# Mutating a Minibinder Against a Ferruginibacter Copper Chaperone

The target is a copper chaperone from Ferruginibacter sp., and the sequence used here may represent a single domain of it. The binding site lies mainly on β-strands that mix nonpolar, polar and charged side chains, and extends to an acidic loop and neighboring helical residues.

Target sequence: MEILIFKTNLTDAKRIGDIEPSLDIHPDIFHWNVDLNDNDNILRIMTNNIAGEEVENMLLSAGYYCEELK

The starting design is an 89-residue minibinder: MIKNKKIGRQTVELLAIFKLKDTKTGNNWIAIFVESEEIYILNVSDKDAPKGVGVDWYYFDKSKIFDVEEAKKFIKEEYPDLIIKKEIN

This is the structural model for those sequences.
């Protein structure tokens, strides 16, 4: 299992709600959360098989910034 | 204990997931992961927080938290009002 961490502009619960269905439906995402106390609005993804680019494209398609921290 | 480190991609082993009872949002879980040399405790969101919103990420060395039972003790001390509904290993 891997934990992937992304810098985002998911600055509030409304924006998180826009991407929540996409994250919850994904069969390879076991857990996820957004740390709103961090200025980078860190998204954490817990997965076995997702590429970071897949998550980045998912947020971009919803109109949000996403960059994996490697 | 180190809180909220921004470490890039990590390979971890899931030890346990604790689901909580009586939350407004259903978004209150504690997941415990171990990296080969450290134990990580994923803090849950506030019981009133919206789904997916924001949790503390704790790093511990093995001298302080050593297994699932010690992790439960830490959680109980930090979140005394938490009710663990279900444990998943």
């Amino acid at each position: 299992m891997e934990i992937l961490i992304f810098k985002t502009n998911l600055t509030d619960a409304k924006r998180i709600g826009d991407i929540e269905p996409s994250l919850d439906i994904h069969p390879d995402i076991f857990h996820w959360n957004v740390d709103l106390n961090d200025n980078d609005n860190i998204l954490r993804i817990m997965t076995n098989n997702i590429a970071g680019e897949e998550v980045e494209n998912m947020l971009l398609s919803a109109g949000y910034y996403c960059e994996e921290l490697k | 204990m180190i809180k909220n480190k921004k470490i890039g991609r990590q390979t971890v082993e899931l030890l346990a997931i604790f689901k909580l009872k009586d939350t407004k949002t259903g978004n209150n879980w504690i997941a415990i992961f171990v990296e080969s040399e450290e134990i990580y405790i994923l803090n849950v969101s506030d019981k009133d927080a919206p789904k997916g919103v924001g949790v503390d990420w704790y790093y511990f060395d093995k001298s302080k938290i050593f297994d699932v039972e010690e992790a439960k003790k830490f959680i109980k001390e930090e979140y005394p009002d938490l009710i663990i509904k279900k444990e998943i290993n």

All structures and effects on binding described here are computed, and none is measured. Each round introduces a mutation into the incumbent, the best design so far, and compares the variant with it.

## Round 1: Pro50Glu

Following Pro50Glu, the binder is predicted to bind the target more weakly. Pro50 lies in a binder loop and rests against Ala13 in a target helix. The variant has no reliable modelled pose, so its contacts are unknown. Glutamate may cost the loop both a small nonpolar contact and the rigidity of proline. The starting design remains the incumbent.

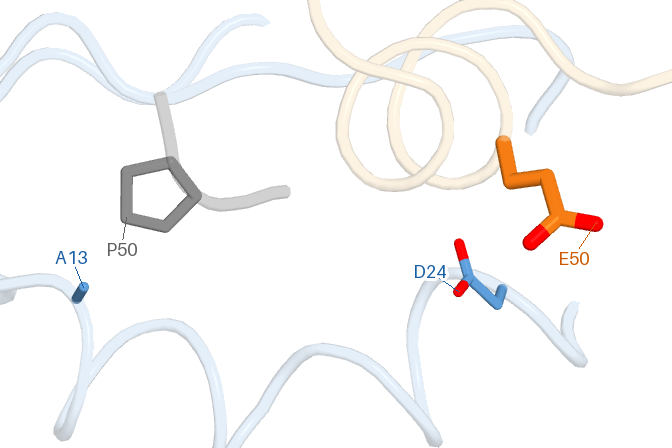
Pro50Glu, laid onto the earlier pose near target Ala13 and Asp24, with the old side chain gray, the new one orange and target residues blue. In every panel, a dashed line is a polar contact in that particular model; some don't hold up in repeat predictions, and the text doesn't count them.

## Round 2: Asn4Gln

Asn4Gln probably makes a worse binder, according to the prediction. Asn4, in a binder loop, only grazes target Asp35 and Arg44, and the glutamine variant cannot be placed with confidence. Such marginal contacts do not explain the cost of an extra methylene group. Asn4 stays.

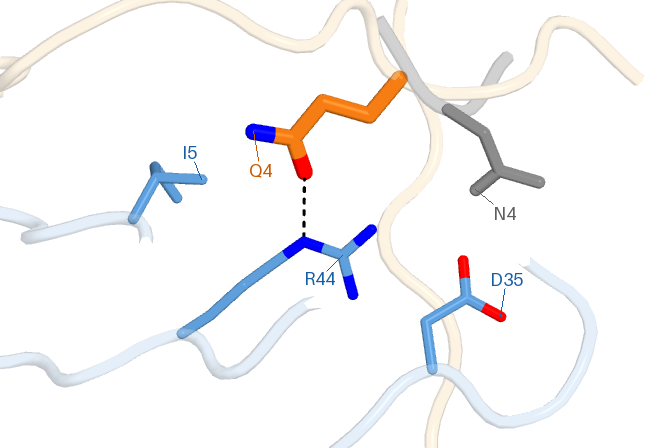
Asn4Gln with target Ile5, Asp35 and Arg44.

## Round 3: Arg9Asn

Once Arg9Asn is in the sequence, affinity is expected to be lower. From its binder loop, Arg9 forms salt bridges with target Glu2 and Glu68 and lies against Glu2 and Leu4. The variant has no dependable pose. Asparagine is short and neutral, so it presumably cannot replace this charge pairing, and it is discarded.

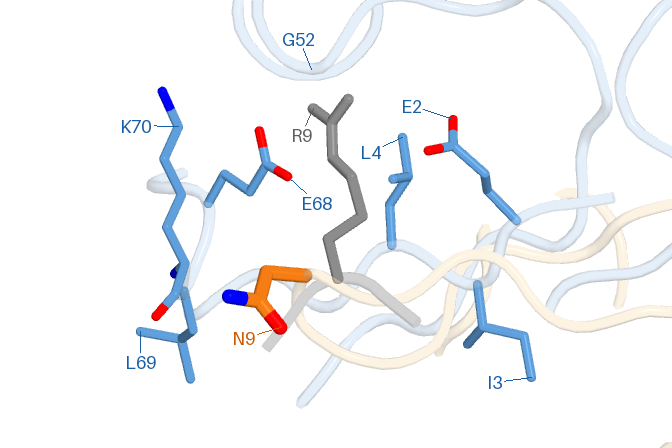
Arg9Asn, laid onto the earlier pose, with target residues including Glu2, Leu4 and Glu68.

## Round 4: Gln10Asn

Gln10Asn is predicted to be unfavorable for binding. Gln10, in the binder's first strand, hydrogen-bonds with target Ile3, backbone to backbone. The variant's placement is uncertain. Asparagine could make the same bond, but its lower preference for β-strands may unsettle the pairing. Gln10 is kept.

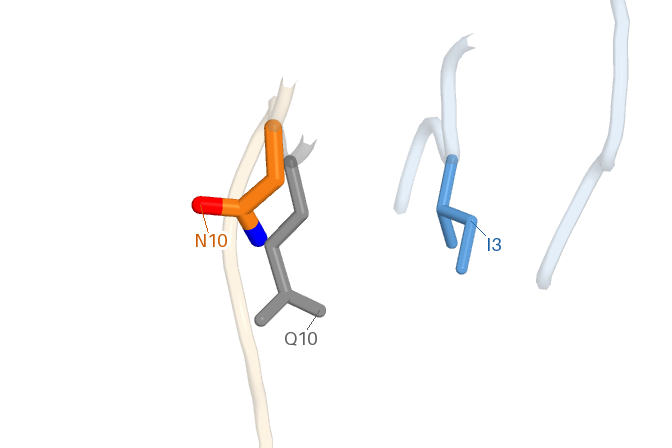
Gln10Asn beside target Ile3.

## Round 5: Leu42Val

Following Leu42Val, the binder is predicted to bind about as strongly as before. Neither residue makes a persistent target contact from this position in the binder's third strand, which may be why the smaller side chain is tolerated. Binder Ile17 gains packing against target Phe30 without evident benefit, and the incumbent is unchanged.

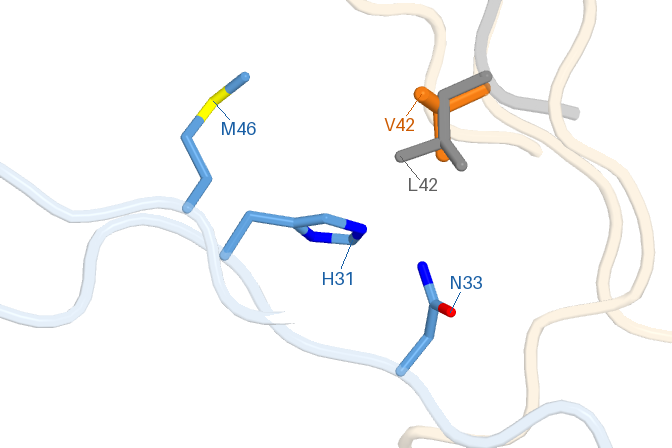
Leu42Val with target His31, Asn33 and Met46.

## Round 6: Arg9Tyr

The computation marks Arg9Tyr as probably a worse binder. Tyrosine is large enough in principle to reach target Leu4, but it lacks the charge that pairs binder Arg9 with target Glu2 and Glu68. No convincing pose emerges. Bulk alone appears insufficient, and the arginine stays.

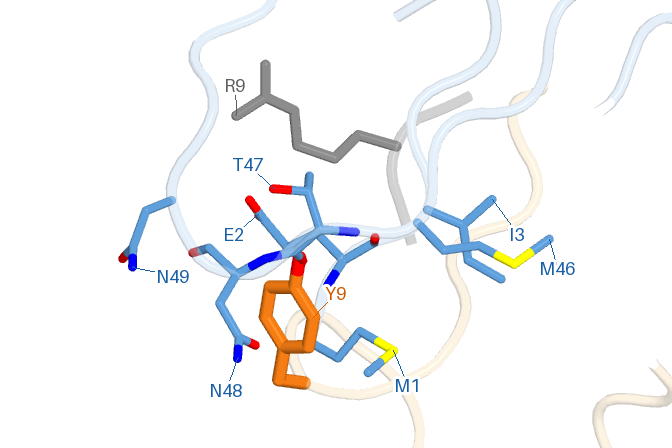
Arg9Tyr, laid onto the earlier pose, with target residues including Met1, Glu2, Ile3 and Met46.

## Round 7: Arg9His

With Arg9His in the sequence, predicted affinity is lower. The variant's contacts cannot be assigned reliably. Histidine is shorter than arginine and mostly uncharged near neutral pH, so it is likely a poor partner for the target glutamates. It is not carried forward.

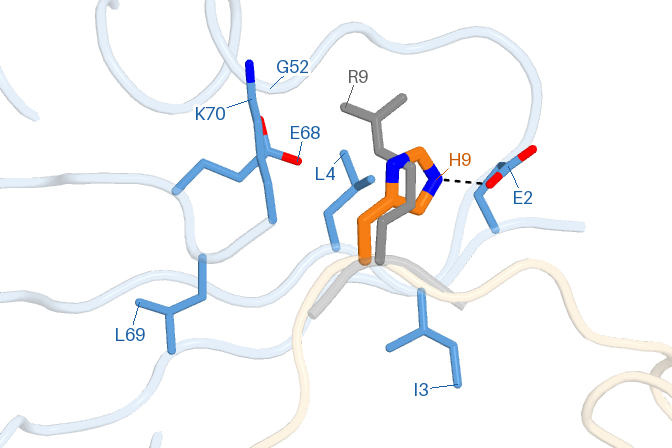
Arg9His with target residues including Glu2, Leu4 and Glu68.

## Round 8: Arg9Asp

Arg9Asp is computed to be unfavorable for binding, and the variant has no well-defined pose. Aspartate would bring a negative charge toward target Glu2 and Glu68. Repulsion may contribute, although the neutral replacements also fare worse, which makes loss of the salt bridges the simpler explanation. The incumbent stands.

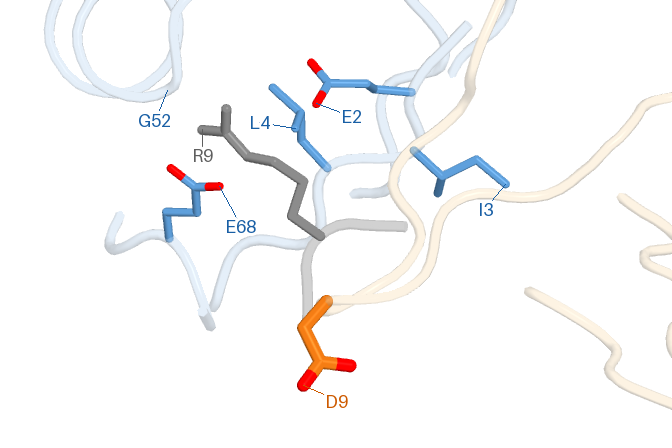
Arg9Asp, laid onto the earlier pose, with target residues including Glu2, Leu4 and Glu68.

## Round 9: Arg9Phe

Following Arg9Phe, modelled binding is weaker, again without a trustworthy pose. A nonpolar ring might suit target Leu4 but cannot form salt bridges with the glutamates. Small, aromatic and acidic replacements all fall short of binder Arg9, suggesting that the position needs its reach and positive charge. The starting design is retained.

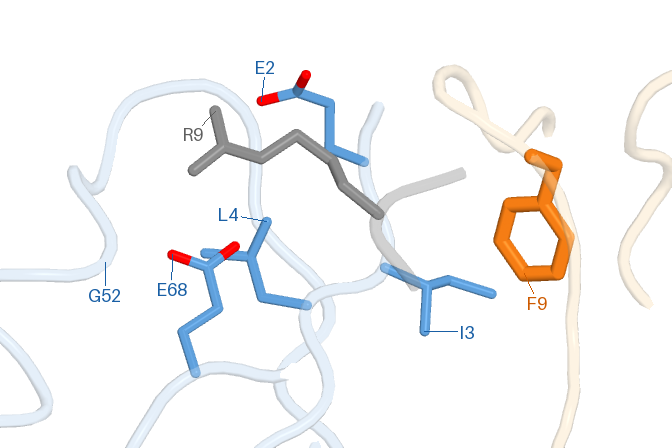
Arg9Phe, laid onto the earlier pose, with target residues including Glu2, Ile3, Leu4 and Glu68.

## Round 10: Ser45Glu

Ser45Glu probably makes a far better binder, by the computed comparison. Ser45, in the binder's third strand, has no lasting contact with the target. Glu45 hydrogen-bonds to target His31 and Asn33 and packs against Asn33. The longer side chain plausibly spans a gap that serine cannot, bringing a carboxylate to these hydrogen-bond donors.

The surrounding interface also shifts. Binder Ile32 gains packing against target His31 and Met46, as does binder Lys51 against target Ile16. Binder Leu14, Trp29 and Phe33 lose their packing against target Met1, His31 and Met46, respectively. Part of the gain may therefore come from a changed fit. The Ser45Glu variant becomes the incumbent.

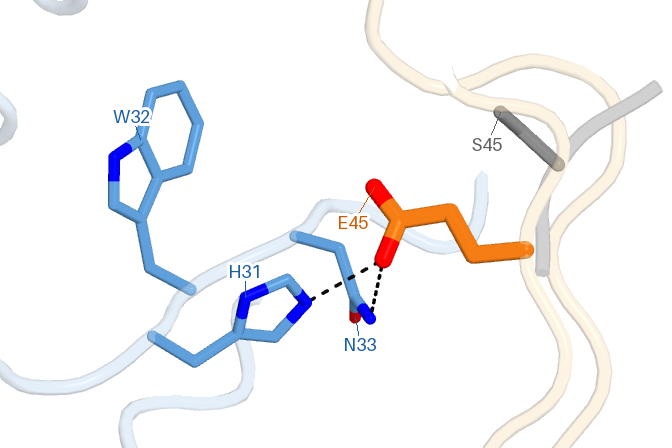
Ser45Glu with target His31, Trp32 and Asn33.

## Round 11: Leu14Val

Once Leu14Val is introduced, affinity is predicted to be far lower. Leu14, in the binder's first strand, only brushes target Met1 and Phe30, whereas Val14 packs against Met1. Binder Pro50 also gains contact with target Ala13, and binder Lys51 a salt bridge with target Asp24.

However, binder Lys6, Glu45 and Lys51 lose their packing against target Asp38, Asn33 and Ile16, respectively. The closer local contact seems to come with a poorer overall fit, and Leu14 is kept.

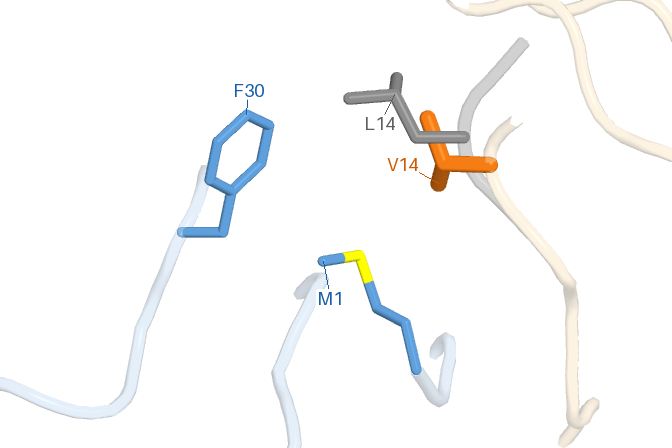
Leu14Val with target Met1 and Phe30.

## Round 12: Val12Glu

Val12Glu is predicted to be strongly unfavorable for binding. Val12, in the binder's first strand, shares a backbone hydrogen bond with target Met1 and packs against Met1 and Ile3. Glu12 keeps only a glancing contact with Met1. Binder Glu45 also loses its hydrogen bond and packing with target Asn33, and binder Lys51 its bond to the backbone of target Trp32. A carboxylate probably suits this nonpolar patch poorly and disrupts the strand pairing. Val12 stays.

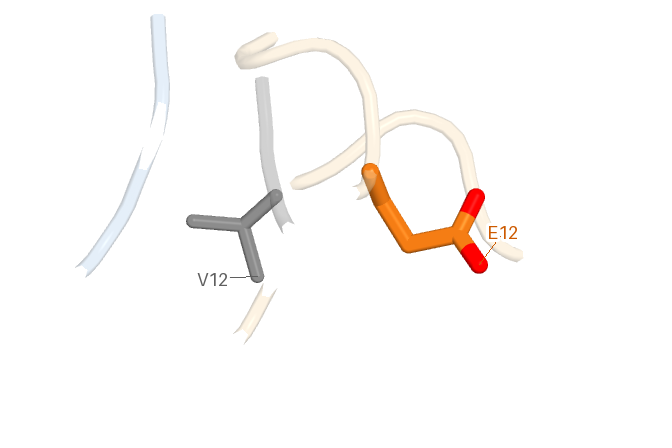
Val12Glu, with the old binder laid onto the new pose and no target residue close enough to be drawn.

## Round 13: Tyr59Arg

Following Tyr59Arg, the binder is expected to bind much more weakly. Tyr59, in the binder's fourth strand, lightly touches target Arg44, and the variant cannot be positioned reliably. Repulsion between the arginines is one possible cause, and loss of the ring's support for the binder's sheet is another. The mutation is dropped.

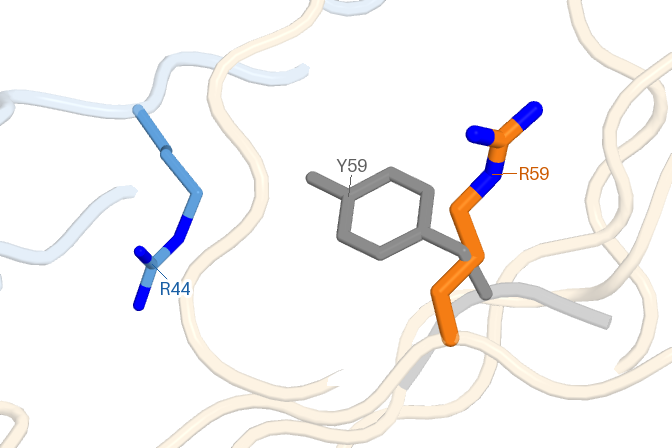
Tyr59Arg beside target Arg44.

## Round 14: Lys5Gln

The prediction for Lys5Gln is a probable improvement in binding. Lys5, in a binder loop, scarcely meets target Arg44, whereas Gln5 hydrogen-bonds to it through the binder's backbone. Removing a positive charge may let the loop settle nearer the arginine.

Elsewhere, binder Ile41 gains packing against target Ile3, and binder Gly52 forms a backbone hydrogen bond with target Leu36. Binder Lys51 exchanges its contacts with target Trp32 for a salt bridge with Glu20. This variant, carrying Lys5Gln/Ser45Glu, becomes the incumbent.

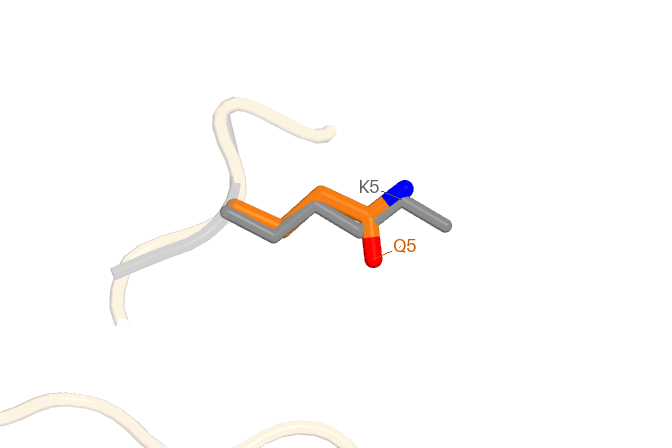
Lys5Gln, with no target residue close enough to be drawn.

## Round 15: Ile17Leu

Once Ile17Leu is in the sequence, computed affinity is about unchanged. Ile17, in the binder's first strand, packs against target Phe30, while Leu17 only skims it. The closeness of this nonpolar contact appears to matter little. The incumbent keeps Ile17.

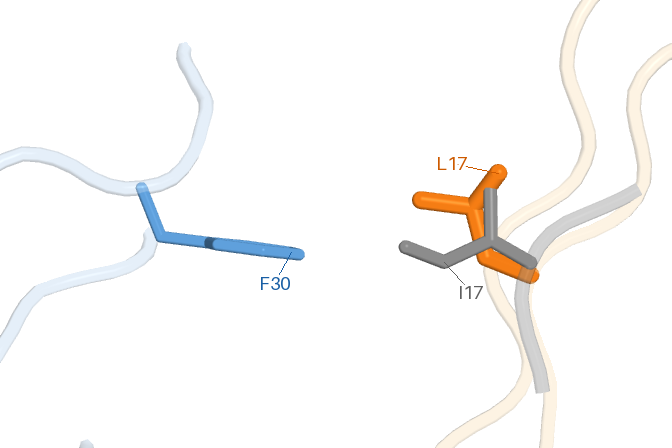
Ile17Leu beside target Phe30.

## Round 16: Gly52Ala

Gly52Ala is highly unfavorable for modelled binding. In this binder loop, the backbone hydrogen bond between Gly52 and target Leu36 gives way to packing by Ala52 against the same residue. Binder Lys51 regains packing with target Trp32, but binder Gln5 loses its bond to target Arg44, and binder Ile41 and Glu45 lose packing against target Ile3 and Asn33, respectively. Glycine may permit a backbone shape or close approach that even a methyl group obstructs, and it is retained.

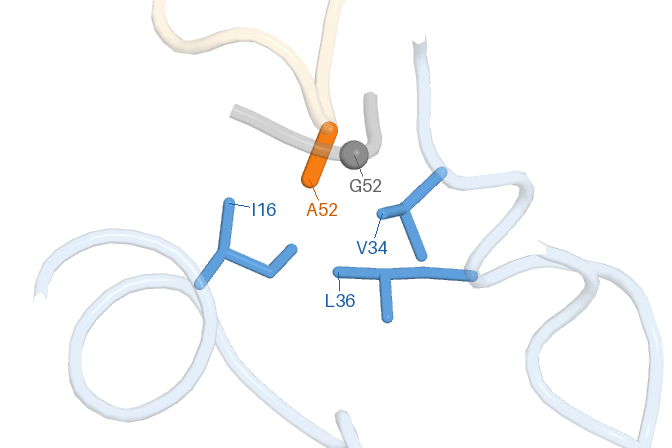
Gly52Ala with target Ile16, Val34 and Leu36.

## Round 17: Lys6Arg

Following Lys6Arg, predicted binding is far weaker. Lys6, in a binder loop, forms salt bridges with target Asp38 and Asp40 and lies against Ile42. Arg6 preserves these contacts and adds packing against Asp40, so the local contacts do not explain the result.

Further away, binder Arg9 and Ile32 lose packing against target Glu2 and Phe30, respectively, and binder Lys51 loses its salt bridge with target Glu20. Accommodating the bulkier guanidinium group may displace the rest of the binder. Lys6 stays.

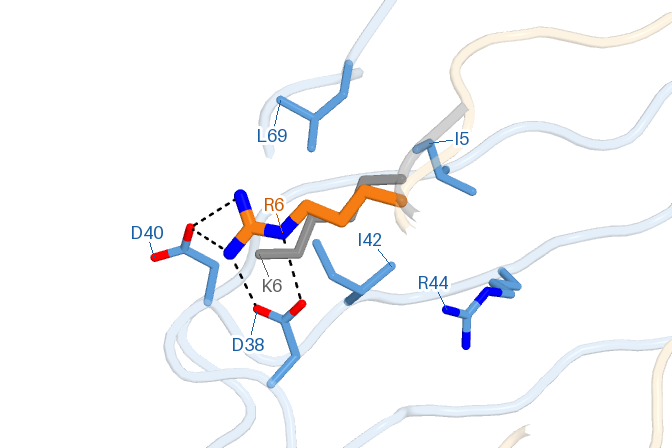
Lys6Arg with target residues including Asp38, Asp40 and Ile42.

## Round 18: Trp57Glu

Trp57Glu probably yields a much worse binder, according to the computation. Trp57, in the binder's fourth strand, hydrogen-bonds to target Asn33 and lies across Asn33, Arg44 and Met46. The variant has no reliable pose. Although glutamate could in principle pair with target Arg44, it presumably cannot replace the broad surface of the indole ring. Trp57 is kept.

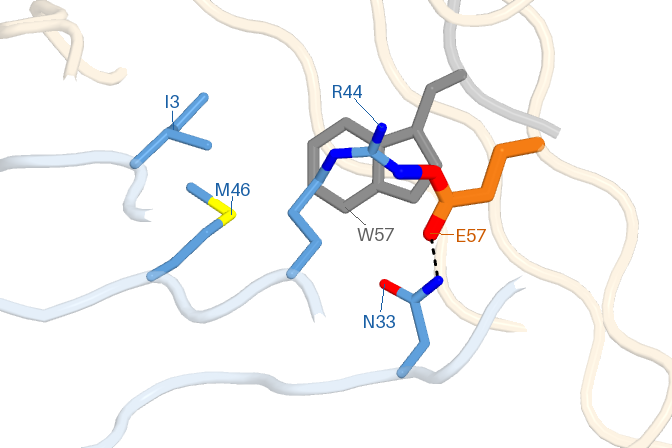
Trp57Glu with target Ile3, Asn33, Arg44 and Met46.

## Round 19: Ile7Tyr

With Ile7Tyr in place, affinity is expected to be far lower. Both side chains make only slight contact with target Ile5 from this binder loop, which leaves the result unexplained locally. However, binder Gln5 loses its bond to target Arg44, and binder Ile32 and Ile41 lose packing against target Phe30 and Ile3, respectively. The larger ring may reshape the loop and shift the binder. The mutation is not adopted.

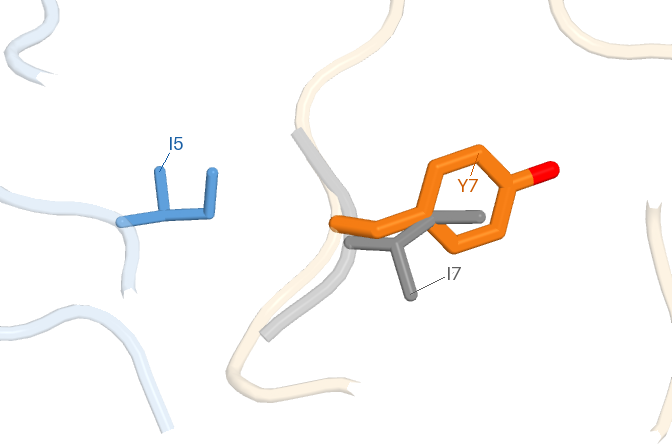
Ile7Tyr beside target Ile5.

## The final design

The best design overall carries Lys5Gln/Ser45Glu. It is predicted to bind far better than the starting design, and its interface is modelled with confidence.

Final sequence: MIKNQKIGRQTVELLAIFKLKDTKTGNNWIAIFVESEEIYILNVEDKDAPKGVGVDWYYFDKSKIFDVEEAKKFIKEEYPDLIIKKEIN

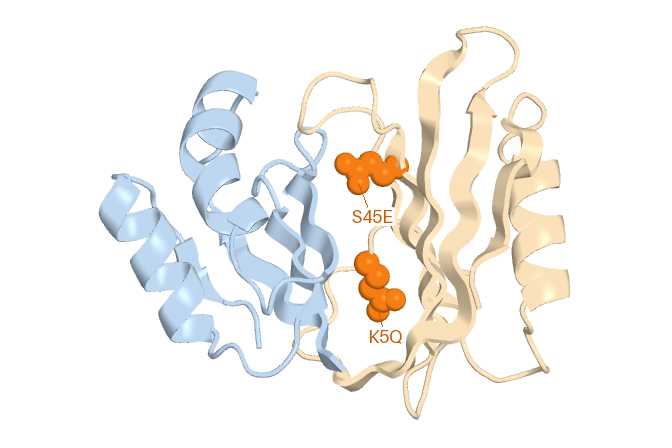
The final complex, with the target pale blue, the binder pale orange and the side chains changed by Lys5Gln/Ser45Glu as orange spheres.

## What this target wants from a binder

The predictions favor hydrogen-bonding partners for target His31 and Asn33. In the final design, binder Asn43 bonds to both, while Glu45, whose introduction brings the largest predicted gain, engages Asn33. Nearby, they favor the broad aromatic side chain of binder Trp57 over target Asn33, Arg44 and Met46. Nonpolar binder residues complete the packing, with Val12 against target Met1 and Ile3, Ile41 against Ile3, and Ile32 against Phe30, His31 and Met46. The roles of binder positions 32, 41 and 43 are inferred from contacts alone.

The preferred charge follows the target surface. Binder Arg9 suits target Glu2 and Glu68, binder Lys6 suits target Asp38 and Asp40, and binder Lys51 pairs with target Glu20. Near target Arg44, the neutral binder residues Gln5 and Tyr59 fare better than the positive alternatives tried. Backbone hydrogen bonds also appear important, linking binder Gln10, Val12 and Gly52 to target Ile3, Met1 and Leu36, respectively.

The predictions argue against replacing binder Arg9 with a neutral or acidic residue, placing glutamate at binder positions 12, 50 or 57, and enlarging Ile7 or Gly52. Conservative mutations also call for care: Leu42Val and Ile17Leu are tolerated, but Asn4Gln, Gln10Asn, Leu14Val and Lys6Arg all lower predicted affinity. The favored side chains complement their own patch of the target while preserving the fit of the wider interface.